# A nanobody against an actinomycete glyoxalase

Our target is a glyoxalase from Actinomycetes, possibly a single domain of the protein. The site is a surface of strands and adjoining loops, with both hydrophobic and charged side chains.

Here is the target: MIQPISYVELNSPDLDATSSFLSAAFGWRPQPFAAPDYLVAAHGDAAGVDTGIMPSRDGQPRAIPVIRVEEMAAAIERVRRHGGTVVVEPFTITGVGQGCYITDPAGLLIGLHAYDAAA

And here is our starting nanobody: EVQLQASGGGFVQPGGSLRLSCAASGSGSLTFPVGWFRQAPGKEREFVSAIDGNKKGKSYYADSVKGRFTISRDNSKNTVYLQMNSLRAEDTATYYCAPAFGFLAADDDDYWGQGTQVTVSS

We number each chain sequentially, without an antibody numbering scheme. Every structure and every verdict on binding comes from computation, and none from measurement.

## CDR1 and CDR3 around the target's arginines

Our first candidate is P33Y, in CDR1, and the model output is impaired binding. The binder's Pro33 rests against the target's Arg62, and with tyrosine there is no reliable complex. The larger ring may not fit, or the loop may need proline's rigidity.

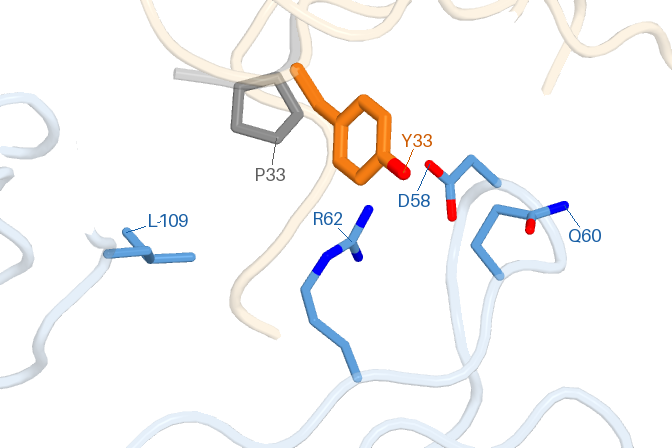
P33Y, with the old side chain gray, the new one orange, and target residues including Asp58, Gln60 and Arg62 blue. Only one of the repeated predictions is pictured each time, with dashes for its possible hydrogen bonds; the discussion ignores those that don't recur across predictions.

The F101V and G102P variant, in CDR3, shows poorer predicted binding. The binder's Phe101 lies against the target's Arg62, Ile64, Val87, Tyr101 and Leu109, while the Gly102 backbone hydrogen-bonds to target Asn11 and Arg57. Valine is smaller and proline lacks a backbone NH, so either could explain why the pose becomes uncertain.

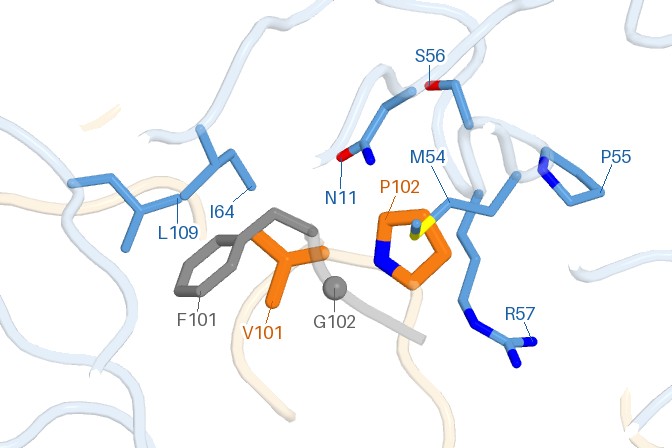
F101V and G102P near target Asn11, Arg57, Ile64 and Leu109.

Our calculations indicate that F101S with Y111L disfavors complex formation. Serine puts a small polar group in that largely hydrophobic pocket, and leucine replaces a CDR3 ring touching target Val88. No dependable pose emerges, and we cannot divide the blame.

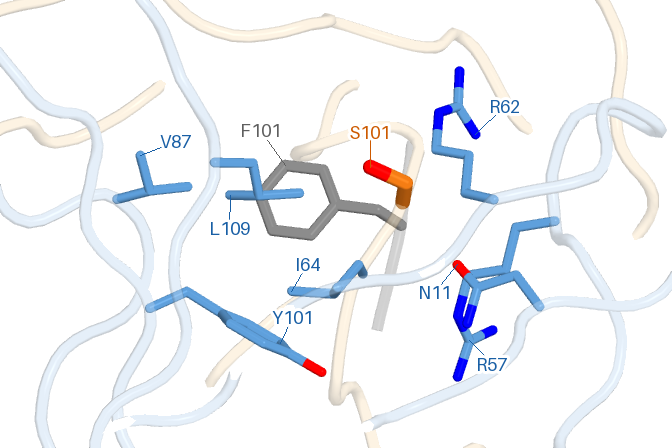
F101S among target Arg62, Ile64, Val87, Tyr101 and Leu109.

For P99S with L104G, the model reports impaired binding. The binder's Pro99 meets target Val88 and makes a backbone hydrogen bond to Arg57, while Leu104 touches target Phe91. Both mutations remove hydrophobic surface and probably loosen CDR3, which the model cannot place with confidence.

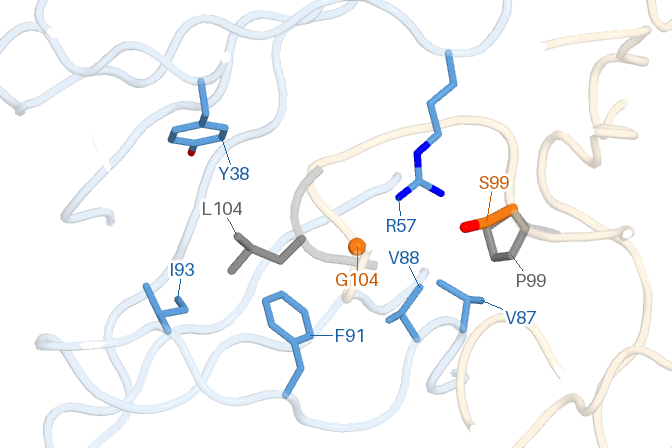
P99S and L104G beside target Arg57, Val88 and Phe91.

The G102Q variant shows much better predicted binding. Glutamine keeps the backbone hydrogen bond to target Asn11, gives up the one to Arg57, and lies along Met54, Pro55 and Arg57, hydrogen-bonding to the Pro55 backbone. It seems to fill space that glycine leaves empty.

Nearby, the binder's Phe101 and Phe103 gain contact with target Val88, and Phe103 leaves Tyr38 and reaches Tyr101. The binder's Val2 loses its backbone bond to target Val86. This candidate becomes the current lead.

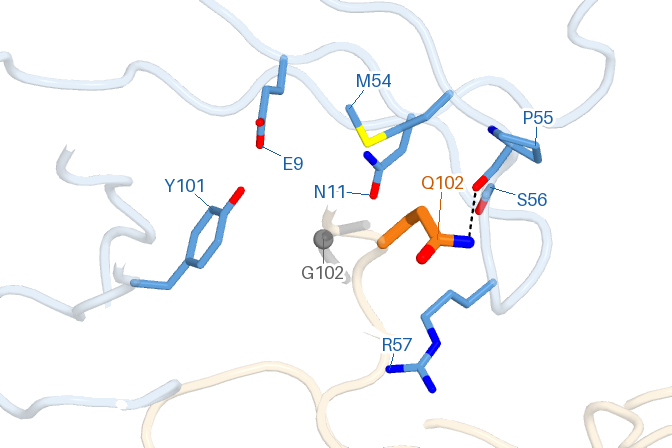
G102Q with target Asn11, Met54, Pro55 and Arg57.

Our calculations find F32M with A106Q roughly neutral toward complex formation. In CDR1, methionine touches target Val87 as phenylalanine does. In CDR3, Gln106 only grazes target Arg57, losing alanine's backbone hydrogen bond, while the binder's Gln102 switches its side-chain bond from Pro55 to Arg57. Gains and losses may cancel, and we keep the current lead.

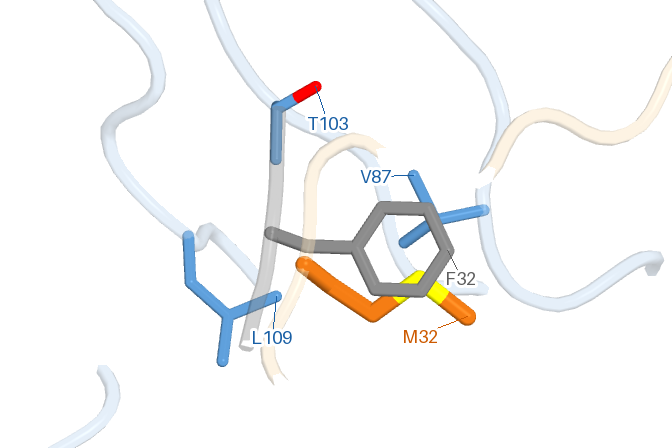
F32M beside target Val87, Thr103 and Leu109.

Model output for A50H with P99E is severely impaired binding, with no trustworthy pose. The binder's Ala50, in CDR2, sits against target Asp58, where histidine may be too bulky. Glutamate replaces the rigid proline that bonds to target Arg57 through its backbone, and adds charge near Asp58. Either could be responsible.

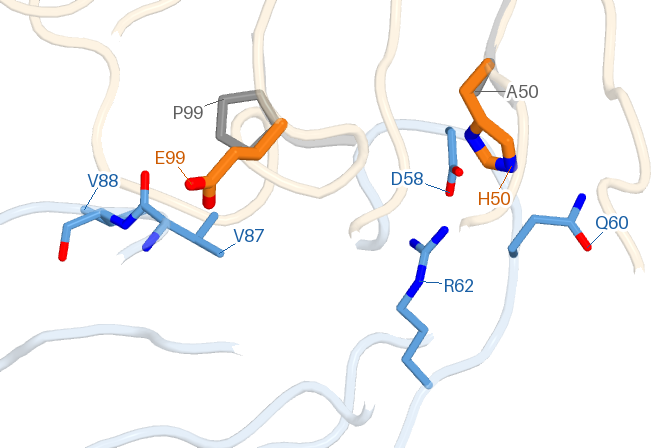
A50H and P99E, laid onto the earlier design's pose, near target Asp58, Arg62 and Val88.

## The middle of CDR3

The F103Y variant shows far poorer predicted binding. In the current lead, Phe103 nestles against the target's Val88, Phe91 and Tyr101. We add just a hydroxyl, and the model no longer settles on a complex. Perhaps that group has no room, or would be buried without a partner.

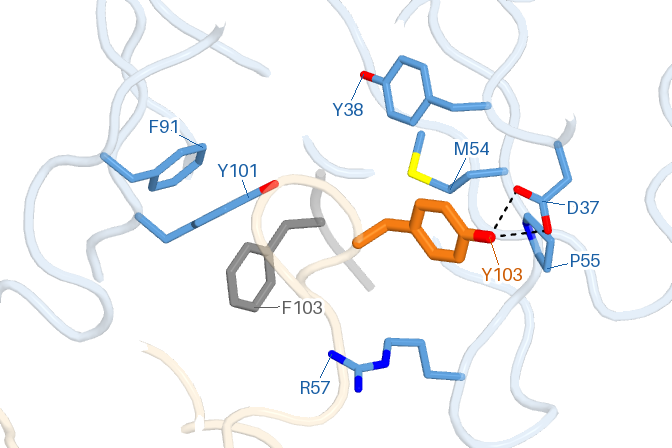
F103Y with target Tyr38, Met54, Phe91 and Tyr101.

Our calculations indicate that F101M with A105I strongly disfavors complex formation, leaving the pose unresolved. Methionine is hydrophobic, but lacks the flat ring that sits between target Arg62, Ile64, Tyr101 and Leu109. Isoleucine adds bulk where the binder's Ala105 already touches target Phe91. We cannot separate the two effects.

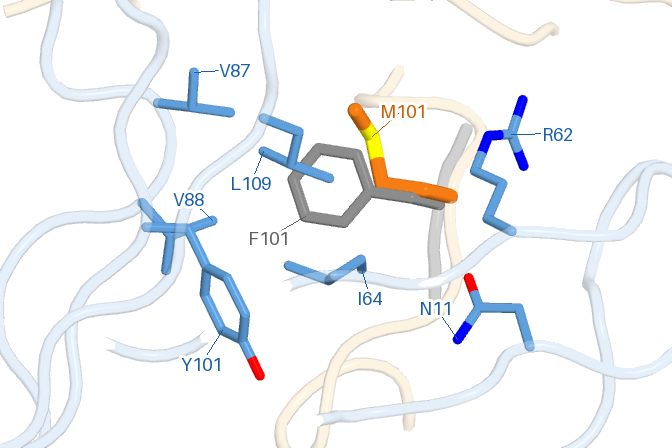
F101M among target Arg62, Ile64, Tyr101 and Leu109.

For F103I, the model reports impaired binding. Isoleucine still reaches target Val88, Phe91 and Tyr101, but the binder's Gln102 loses packing against Pro55 and Ala106 against Arg57, although Gln102 gains a hydrogen bond to Arg57. Taken with the tyrosine result, this suggests that both nonpolar character and ring shape matter here.

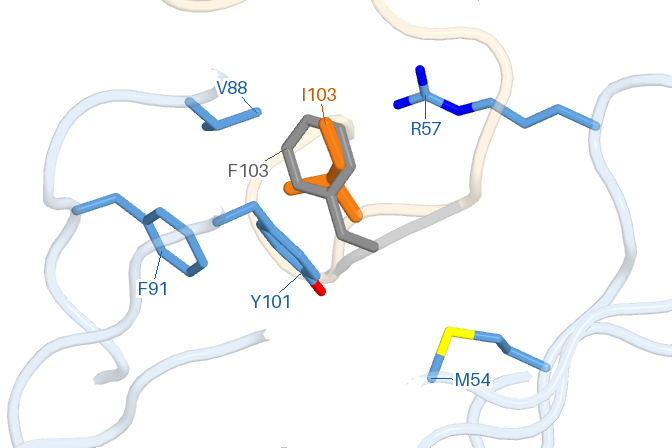
F103I against target Val88, Phe91 and Tyr101.

## The strand beside CDR1, and the CDR3 pockets

The S29G and F32M variant, in CDR1, shows better predicted binding. The binder's Ser29 only brushes target Thr85, whereas Gly29 makes a backbone-to-backbone hydrogen bond with Val86. Met32 keeps the contact with target Val87, and Thr31 gains packing against target Thr103, while Phe101 loses Val87 and Ala106 loses packing against Arg57.

Glycine's flexibility may let the loop approach the strand, but neither mutation is tested alone. We carry both into the current lead.

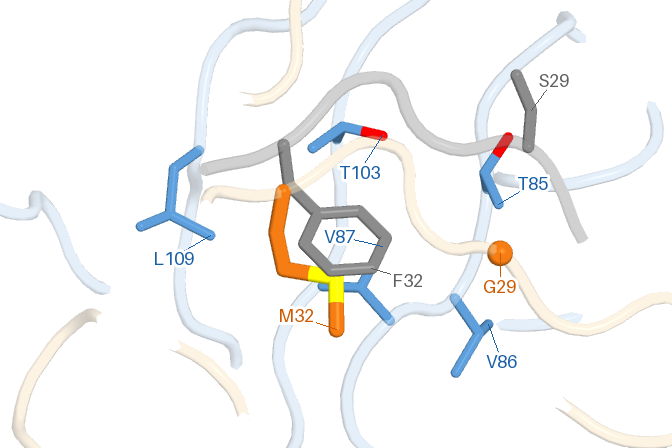
S29G and F32M along target Thr85, Val86 and Val87.

Our calculations indicate that F101Y with F103Y strongly disfavors complex formation. Both binder rings gain hydroxyls in largely hydrophobic surroundings, and no convincing pose remains. F103Y alone has a similar effect on the previous lead, so we learn little about tyrosine at position 101.

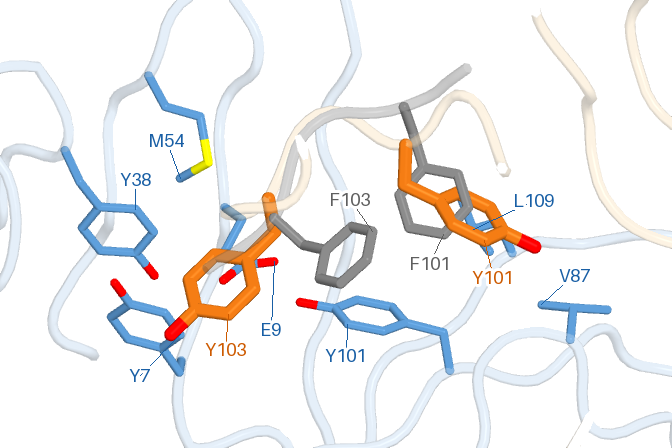
F101Y and F103Y, laid onto the earlier design's pose, near target Tyr38, Met54, Tyr101 and Leu109.

Model output for L104P is essentially unaltered binding. The binder's leucine now touches target Phe33, Tyr38 and Ile93, and proline retains only Tyr38. The contacts do not explain why this costs so little. We stay with leucine.

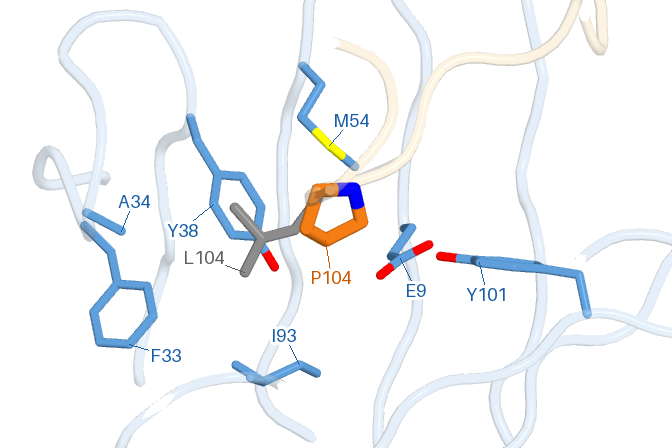
L104P near target Phe33, Tyr38 and Ile93.

The F101V variant shows much poorer predicted binding, with no reliable placement. This time the mutation stands alone, so we can attribute the loss to binder position 101. Valine is probably too short to span target Arg62, Ile64, Tyr101 and Leu109 as the ring does.

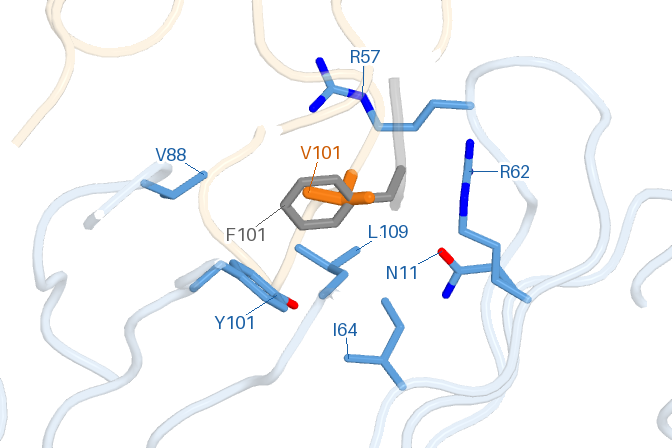
F101V among target Arg62, Ile64, Tyr101 and Leu109.

Our calculations indicate that T31N with Y111Q favors complex formation. In CDR1, asparagine gives up threonine's hydrogen bond to target Thr103, and only skims that residue and Val87. In CDR3, Tyr111 has no steady contact by now, and glutamine just grazes target Val88 and Phe91.

The binder's Ala100 gains a backbone hydrogen bond to target Arg62, but the mutated residues' own contacts do not explain the improvement. We keep both mutations.

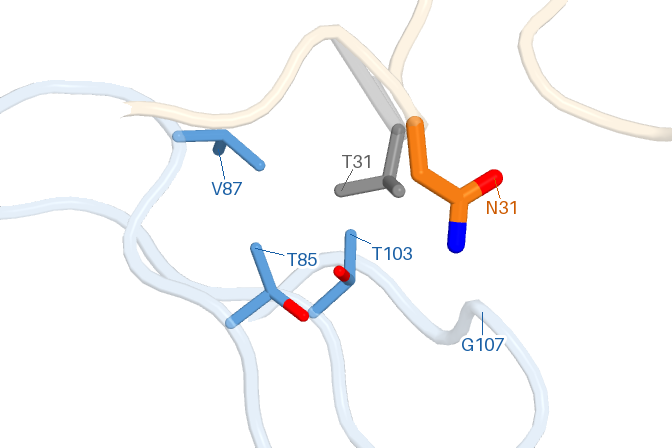
T31N near target Thr85, Val87 and Thr103.

## The whole interface

That candidate is our best overall, carrying S29G, T31N, F32M, G102Q and Y111Q. Its modelled interface is confident, and its predicted binding is far better than at the start.

Here is its sequence: EVQLQASGGGFVQPGGSLRLSCAASGSGGLNMPVGWFRQAPGKEREFVSAIDGNKKGKSYYADSVKGRFTISRDNSKNTVYLQMNSLRAEDTATYYCAPAFQFLAADDDDQWGQGTQVTVSS

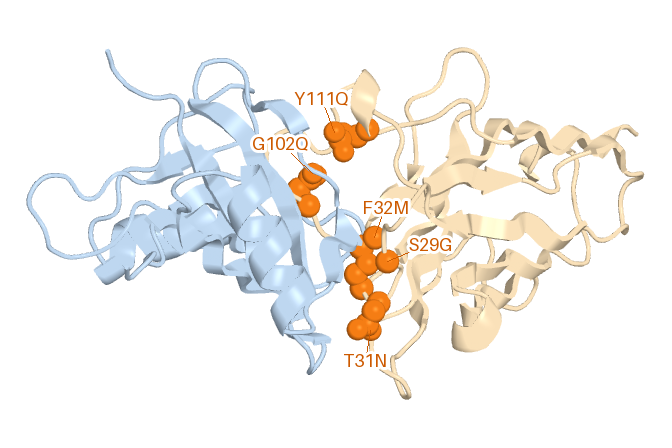
The final complex, with the target pale blue, the binder pale orange, and side chains that differ from the start as orange spheres.

So what does this target want? The predictions favor an interface centered on CDR3. At binder position 101, they favor phenylalanine against target Arg62, Ile64, Tyr101 and Leu109. At 103, they favor another phenylalanine against target Val88, Phe91 and Tyr101. Between them, glutamine at 102 lies along target Met54 and Arg57 and bonds to the Pro55 backbone.

Around that core, the favored design keeps Pro33 against target Arg62, and Ala50 against Asp58. The binder's Pro99 bonds to target Arg57 through its backbone, and Asp107 forms a salt bridge with the same arginine. Gly29, introduced together with Met32, pairs with the backbone of target Val86. Position 104 tolerates leucine or proline.

The predictions argue against valine at 101, tyrosine or isoleucine at 103, and tyrosine at 33. They also advise caution with other replacements of Phe101 or Pro99, and with extra bulk at 50 or 105, although we see those only in pairs of mutations.